# Recognition of a Nocardia DUF6892 protein by a helical minibinder

The surface that the binder covers on this target, a DUF6892 domain-containing protein from Nocardia, is assembled from helices, strands and loops. A helix presents a tryptophan, the strands contribute leucine and isoleucine side chains, and the loops mix glycines and aromatic residues with aspartates, glutamates and an arginine. An 83-residue minibinder lays its first two helices across this surface.

Target sequence: MTKFVDFNLKLAVVEELMYRESPKLEPWSLEKTMEAQGFDGDLWEYSADNYYDQVMPQAQAYFESLELSAELLAGIEQLIFDGGCQVYAECCPHWDGEGEQFDVVSLDDLRLLPNLKRVLGAELLAPHLRTVLRSRDIELIH

Starting binder sequence: MSAERKRELARKKALQELMILLYKIAAKLTAERLERLSAISKEIRAYPGLDVEKALRQMEEIIPNEADFEEARALFQKFVALN

Structure prediction before any mutation:
């Protein structure tokens, strides 16, 4: 059974699984999800008025409940930390790469990623987290 | 909504679209080129200190696919025009 403690580390994993050129999971869409739930307004204006620079409740609920099999997680050999990751825009329509809301604070969940070999964009991680990665022989690329 | 707020939101949207595009392009490239495009993205987010012509030349050097570069250039120019 795979359960993440750090929501933002889970999002980095989701980016690798849903939003690459050959996704392993069907990409999730905030807009389509809200439309299916009956939303018929302008998402950009709605989120600007109600959830500016916040993770939308629909995204929070979806990704918190998302089950990721050990088989899928074992296939992950890299993570990329970059303000342009698509998963952030699906969570927060007004995300522009600034701020700390998607910062990873714990790497306890690395136990779920037995084949992780590389982390790109590692300069976005706090120094003590980079030390944890190096201790596990994971290559850090800035 | 005020005109000032509308312009701020338009600028954020253009920045977001550009960052996502540059990331998608970079993810198709070597790790070295990904690092270089990520550095340009950081400089773009640091506007108004951005050297616009230099950033554009760097993107052209790094992005080998002509269609990808033209798309990045168009979004970049849209972002710059909103600042």
């Amino acid at each position: 059974m795979t359960k993440f403690v750090d929501f933002n580390l889970k999002l980095a994993v989701v980016e690798e699984l849903m939003y690459r050129e050959s996704p392993k999971l069907e990409p999730w869409s905030l807009e389509k999800t809200m439309e299916a739930q009956g939303f018929d307004g302008d998402l950009w204006e709605y989120s600007a008025d109600n959830y500016y620079d916040q993770v939308m409740p629909q995204a929070q609920a979806y990704f918190e409940s998302l089950e990721l099999s050990a088989e899928l997680l074992a296939g992950i050999e890299q993570l990329i930390f970059d303000g342009g990751c698509q998963v952030y825009a699906e969570c927060c329509p007004h995300w522009d790469g600034e701020g700390e809301q998607f910062d990873v604070v714990s790497l306890d969940d690395l136990r779920l990623l037995p084949n992780l070999k590389r982390v790109l964009g590692a300069e976005l991680l706090a120094p003590h987290l980079r030390t944890v990665l190096r201790s596990r022989d994971i290559e850090l690329i800035h | 909504m005020s005109a000032e707020r509308k312009r701020e939101l338009a600028r954020k949207k253009a920045l977001q679209e550009l960052m996502i595009l540059l990331y998608k392009i970079a993810a198709k490239l070597t790790a070295e080129r990904l690092e270089r495009l990520s550095a340009i993205s950081k400089e773009i987010r640091a506007y108004p200190g951005l050297d616009v012509e230099k950033a554009l030349r760097q993107m052209e050097e790094i992005i080998p696919n002509e269609a990808d570069f033209e798309e990045a250039r168009a979004l970049f120019q849209k972002f710059v025009a909103l600042n």

All structures and binding outcomes here come from a structure prediction model, and none has been measured experimentally. Each round makes a substitution in the reference, the best design so far, and is judged against it.

## Around the target's Asp96 loop

Round 1 makes K12V in helix 1, and computed binding stays about the same. The binder's Lys12 forms a salt bridge with target Asp96 and hydrogen bonds to target Tyr52 and the His94 backbone. Valine cannot make these polar links and simply rests against His94. They seem to bring little net benefit, perhaps because water competes for the same groups.

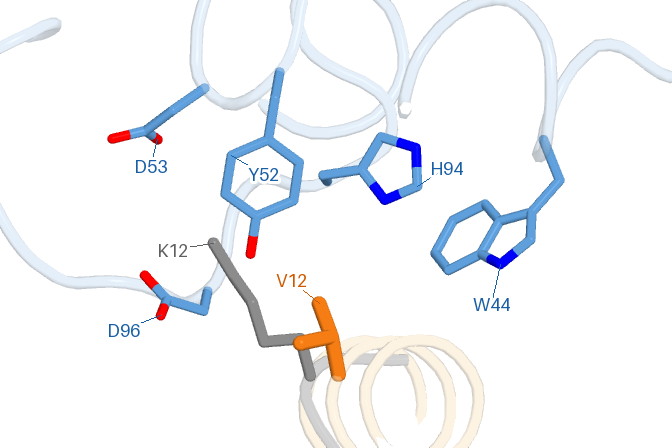
K12V is shown with the old side chain in gray, the new one in orange, and target Trp44, Tyr52, Asp53, His94 and Asp96 in blue. Here and below, any dashes link polar atoms that lie close in one sampled model; the description keeps to bonds found in a majority of the models.

Round 2 tries R45A in helix 2, which is expected to leave affinity largely unchanged. Binder Arg45 lies against target Gly97 and pairs with target Glu98, whereas alanine only grazes that glutamate. Elsewhere, binder Met19 gains contact with target Gly83. The salt bridge appears dispensable.

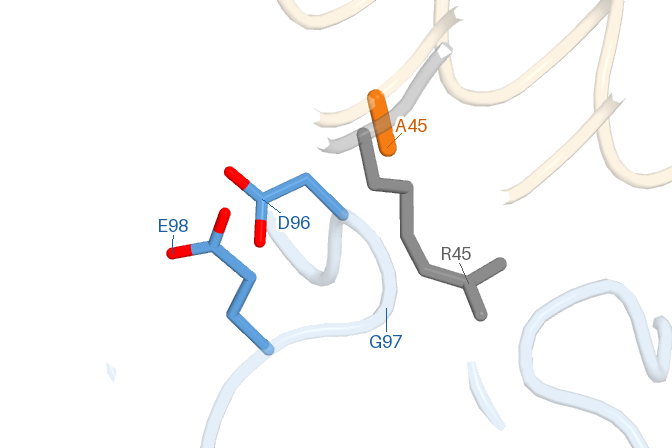
R45A is shown beside target Asp96, Gly97 and Glu98.

Round 3 places R45T at the same site, with no appreciable change in predicted binding. Threonine is short and neutral, and just brushes target Asp96 and Glu98. This supports the inference that a long, positive side chain is optional here.

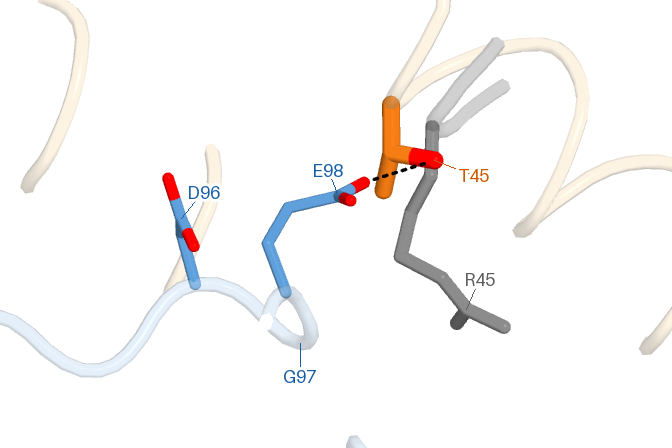
R45T appears with target Asp96, Gly97 and Glu98.

In round 4, Y47I alters a binder loop, and computed binding holds level. Neither tyrosine nor isoleucine keeps a lasting contact with the target, so removing the ring takes nothing directly from the interface.

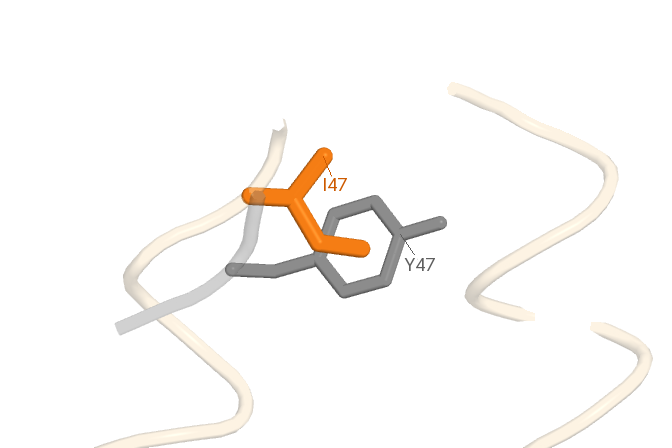
Y47I is shown with no target residue near enough to draw.

Round 5 returns to helix 1 with K12H, predicted to make little difference to binding. Histidine keeps the hydrogen bond to the target's His94 backbone and touches target Trp44, His94 and Asp96, but gives up the Tyr52 hydrogen bond and the Asp96 salt bridge. The position seems to accept quite different chemistries. The starting design remains the reference.

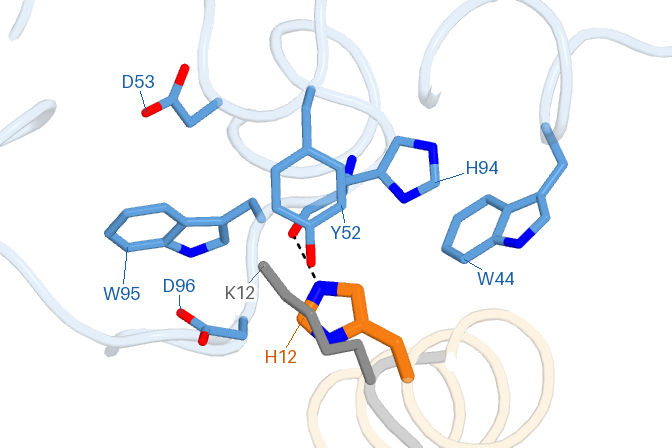
K12H is drawn among target Trp44, Tyr52, His94, Trp95 and Asp96.

## Helix 1 opposite target Asp82

Round 6 makes Y23S in helix 1 and is predicted to improve binding greatly. Binder Tyr23 hydrogen bonds to target Glu15 and Arg20, and lies against target Ile80, Asp82, Gly84 and Cys85. Serine keeps the Gly84 contact and forms a hydrogen bond to Asp82, while binder Ala27 comes to rest against target Arg20.

The smaller residue thus fares better despite touching less of the target. A plausible reading is that the ring crowds this site, whereas serine lets the helix settle and offers a hydroxyl suited to the aspartate's carboxylate. Y23S is carried forward in the new reference.

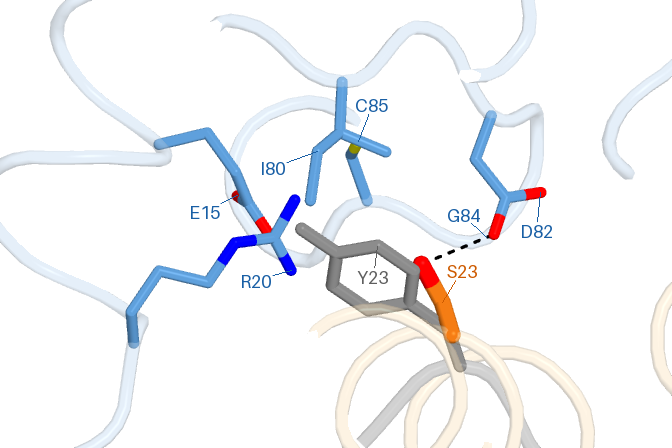
Y23S is shown with target Glu15, Arg20, Ile80, Asp82, Gly84 and Cys85.

Round 7 introduces A26K, about a turn farther along helix 1, and computed binding goes up. Alanine has no steady partner on the target. Lysine reaches target Asp82, lies against it and forms a salt bridge, and binder Arg45 also gains a hydrogen bond to the target's Asp96 backbone. The benefit probably comes from placing a positive charge beside the aspartate already engaged by binder Ser23. The reference now carries Y23S/A26K.

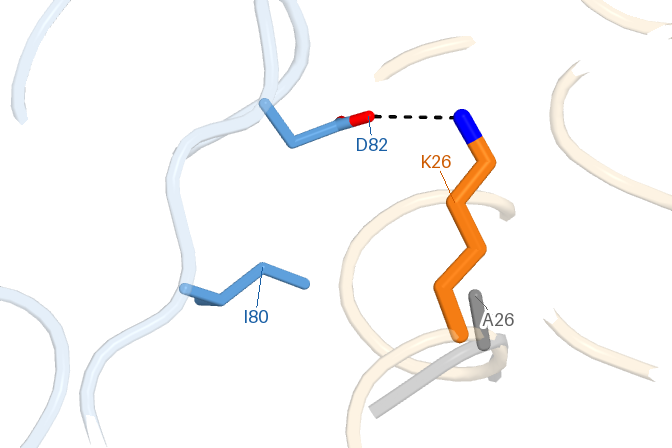
A26K appears beside target Ile80 and Asp82.

## Binder helices 2 and 3

Round 8 tries I40V in helix 2, and expected affinity is essentially unaltered. The substitution trims a carbon from a hydrophobic side chain that has no persistent target contact in either form. It is not retained.

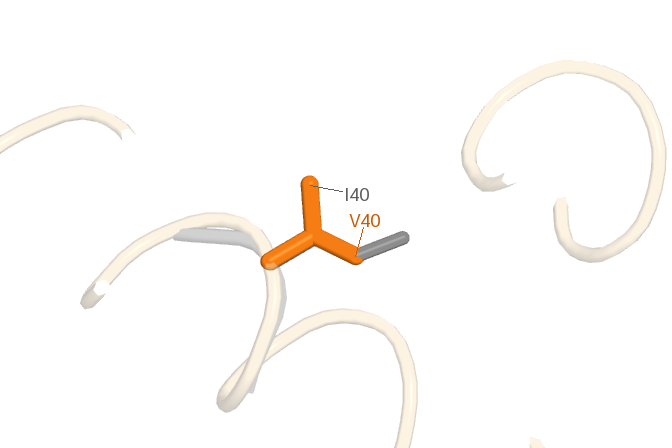
I40V is shown without target residues, none being close enough to draw.

With R57E in helix 3, round 9 leaves computed binding much as it was. Neither residue engages the target steadily, which may explain why even a charge reversal is tolerated against so acidic a partner. The reference keeps Arg57.

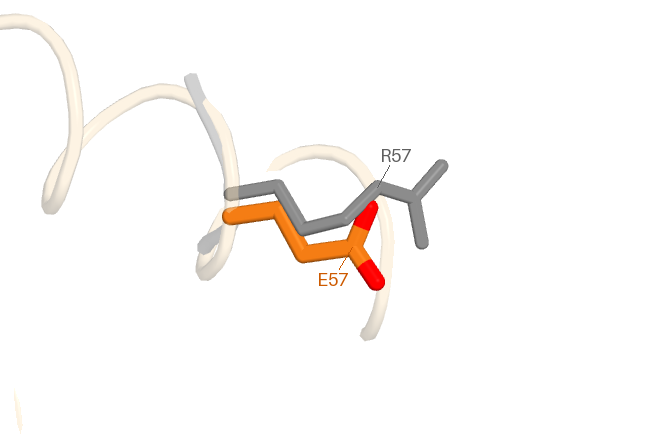
R57E is shown with no target residue within drawing range.

## Helix 1 along the target's strands and loops

Round 10 makes K26Y, which is predicted to impair binding. Tyrosine trades the salt bridge with target Asp82 for contacts with target Ile80 and Leu120 and a hydrogen bond to the target's Gly121 backbone. Binder Lys42 and Arg45 gain salt bridges to target Glu123 and Glu98, but binder Leu9, Ile20 and Ala31 lose interactions with target Trp44, Gln86 and Ile141, respectively. Such scattered changes suggest a shifted binder whose new contacts do not repay the losses. Lys26 stays.

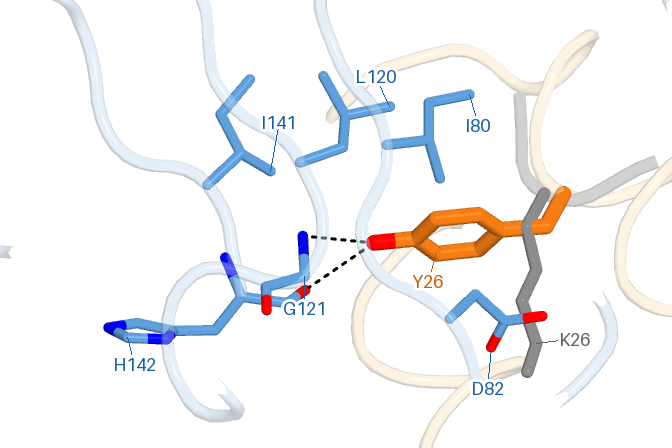
K26Y is drawn with target Ile80, Asp82, Leu120, Gly121, Ile141 and His142.

In round 11, K24S in helix 1 has no clear effect on predicted binding. Binder Lys24 donates a hydrogen bond to target Gln86, and the shorter serine finds no regular partner. That bond apparently contributes little, and the reference is unchanged.

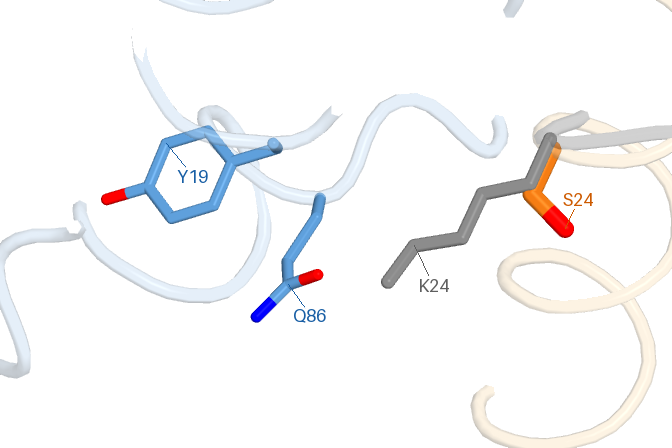
K24S is shown near target Tyr19 and Gln86.

Round 12 introduces M19N in helix 1, and computed binding goes down. In the reference, binder Met19 only skims target Asp82 and Gly84, and asparagine does likewise while also brushing target Asp96. These faint contacts do not explain the result. Elsewhere, binder Met1, Leu9 and Ile20 lose interactions with target Glu45, Trp44 and Gln86. Asparagine is more polar than methionine and less suited to a helix, so it may disturb how helix 1 sits. Met19 is kept.

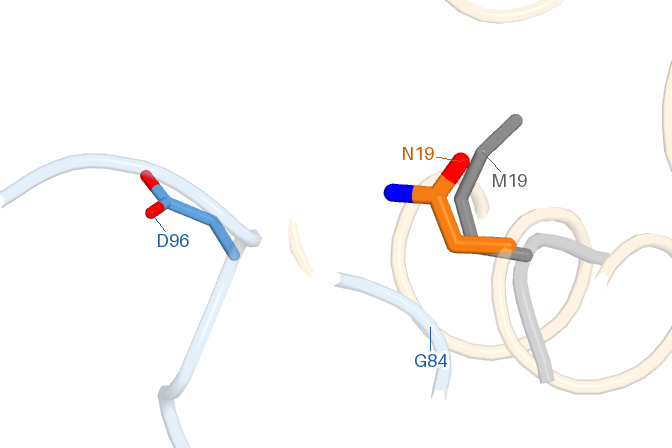
M19N appears with target Gly84 and Asp96.

Round 13 tries A27N, late in helix 1, and is expected to reduce affinity. Asparagine preserves alanine's contact with target Arg20 and adds a hydrogen bond to it. Binder Ser23 also bonds to that arginine, but the salt bridge between binder Lys28 and target Glu21 disappears. The larger, polar side chain may rearrange this patch at a cost that its hydrogen bonding cannot cover. The reference retains Ala27.

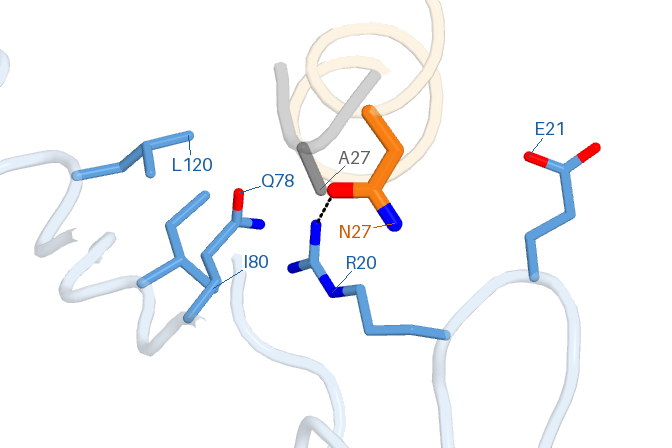
A27N is shown among target Arg20, Glu21, Gln78, Ile80 and Leu120.

Round 14 makes K26S, and computed binding falls. Serine has no lasting target contact, so the salt bridge to target Asp82 is lost. Binder Lys28 and Ala31 also lose their links to target Glu21 and Ile141, although binder Ser23 gains hydrogen bonds to target Arg20 and binder Arg45 pairs with target Glu98. Alanine, tyrosine and serine all trail lysine here, suggesting that the site rewards reach combined with positive charge. Lys26 remains in the reference.

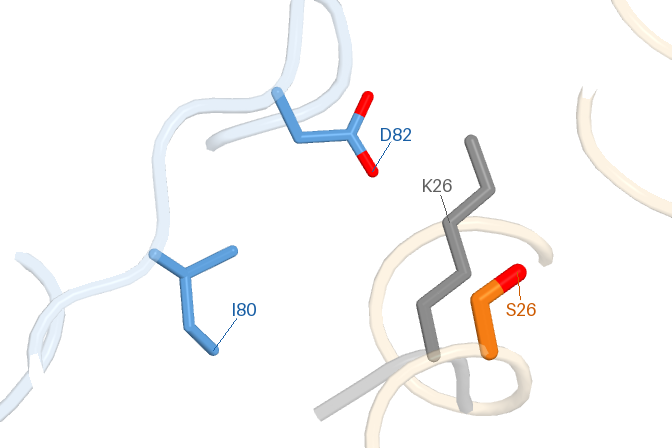
K26S is drawn beside target Ile80 and Asp82.

## The binder's amino terminus

In round 15, M1K changes the binder's first residue, and predicted affinity is about the same. Methionine touches target Glu45, and lysine keeps that contact while adding salt bridges to target Glu45 and Asp49. The backbone of binder Ala27 gains a hydrogen bond to target Gln78, while binder Asp68 approaches the like charge of target Glu21. These effects may cancel, or ion pairs at a mobile chain end may be worth little. The substitution is not carried forward.

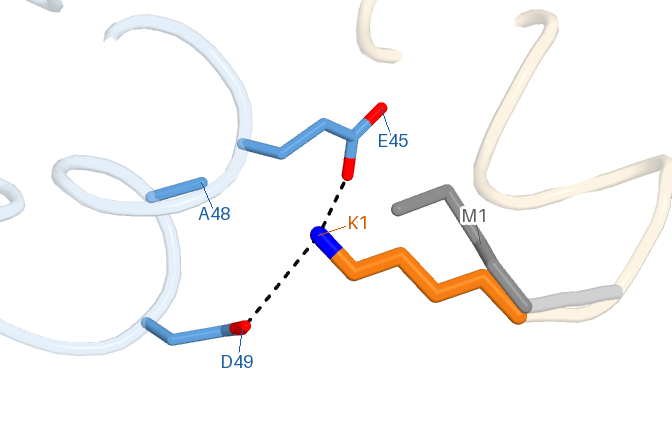
M1K is shown with target Glu45, Ala48 and Asp49.

## Between target Arg20 and Asp82

Round 16 introduces S23R, which is predicted to impair binding severely. Arginine forms a salt bridge with target Glu15, hydrogen bonds to the target's Tyr19 backbone and lies against target Asp82, Gly84 and Cys85. Binder Lys12 also regains its salt bridge with target Asp96. However, serine's hydrogen bond to Asp82 is gone, binder Lys26 no longer nestles against that aspartate, and the new positive charge sits close to target Arg20.

Both tyrosine and arginine fare far worse than serine, so bulk is the likeliest shared problem, with charge repulsion possibly adding to it for arginine. Ser23 is kept.

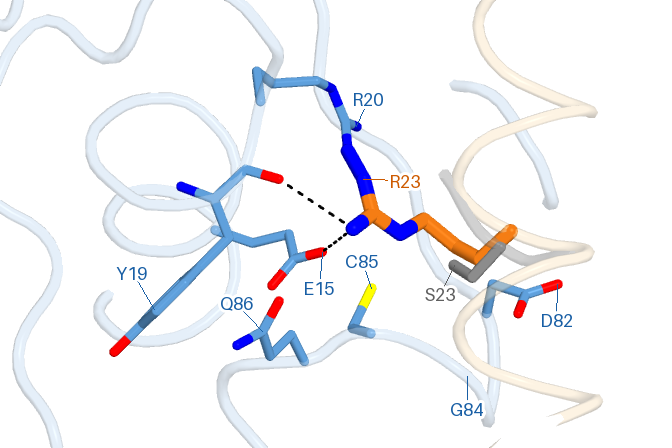
S23R appears among target Glu15, Tyr19, Arg20, Asp82, Gly84 and Cys85.

## The interface as a whole

The best design overall is Y23S/A26K, which is predicted to bind far better than the start and has a confidently modelled interface.

Final binder sequence: MSAERKRELARKKALQELMILLSKIKAKLTAERLERLSAISKEIRAYPGLDVEKALRQMEEIIPNEADFEEARALFQKFVALN

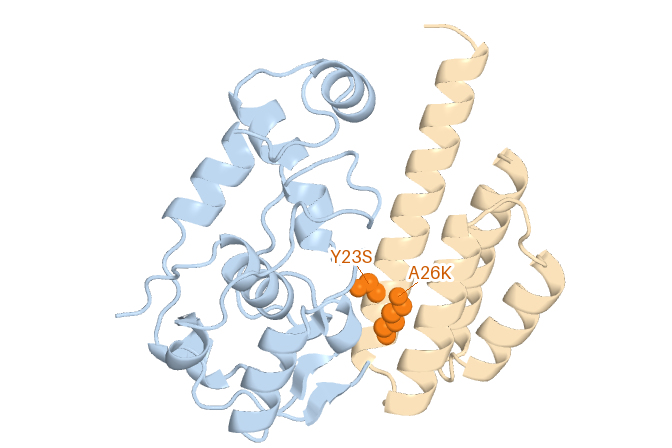
The final complex is shown with the target in pale blue, the binder in pale orange and the Y23S/A26K side chains as orange spheres.

In the model, helix 1 carries most of the interface. Binder Leu9, Lys12 and Lys13 gather around target Trp44, binder Gln16 hydrogen bonds to the target backbone at Pro93 and Trp95, and binder Ile20 meets target Gln86. Binder Arg5 and Lys28 pair with target Asp49 and Glu21. From helix 2, Ala31 and Leu34 make nonpolar contacts with target Ile141 and Leu120. Of these binder positions only 12 is varied, so the needs of the others are inferred from structure alone.

The predictions chiefly favor a binder that engages target Asp82 with a small hydrogen-bonding residue, serine, at position 23 and a long, positive one, lysine, at position 26. They also prefer methionine at 19 and alanine at 27 to asparagine, while binder positions 1, 12, 24, 40, 45, 47 and 57 tolerate the substitutions tried. They argue against bulky side chains at 23, against giving up the charge at 26, and against choosing a residue merely because it touches more of the target.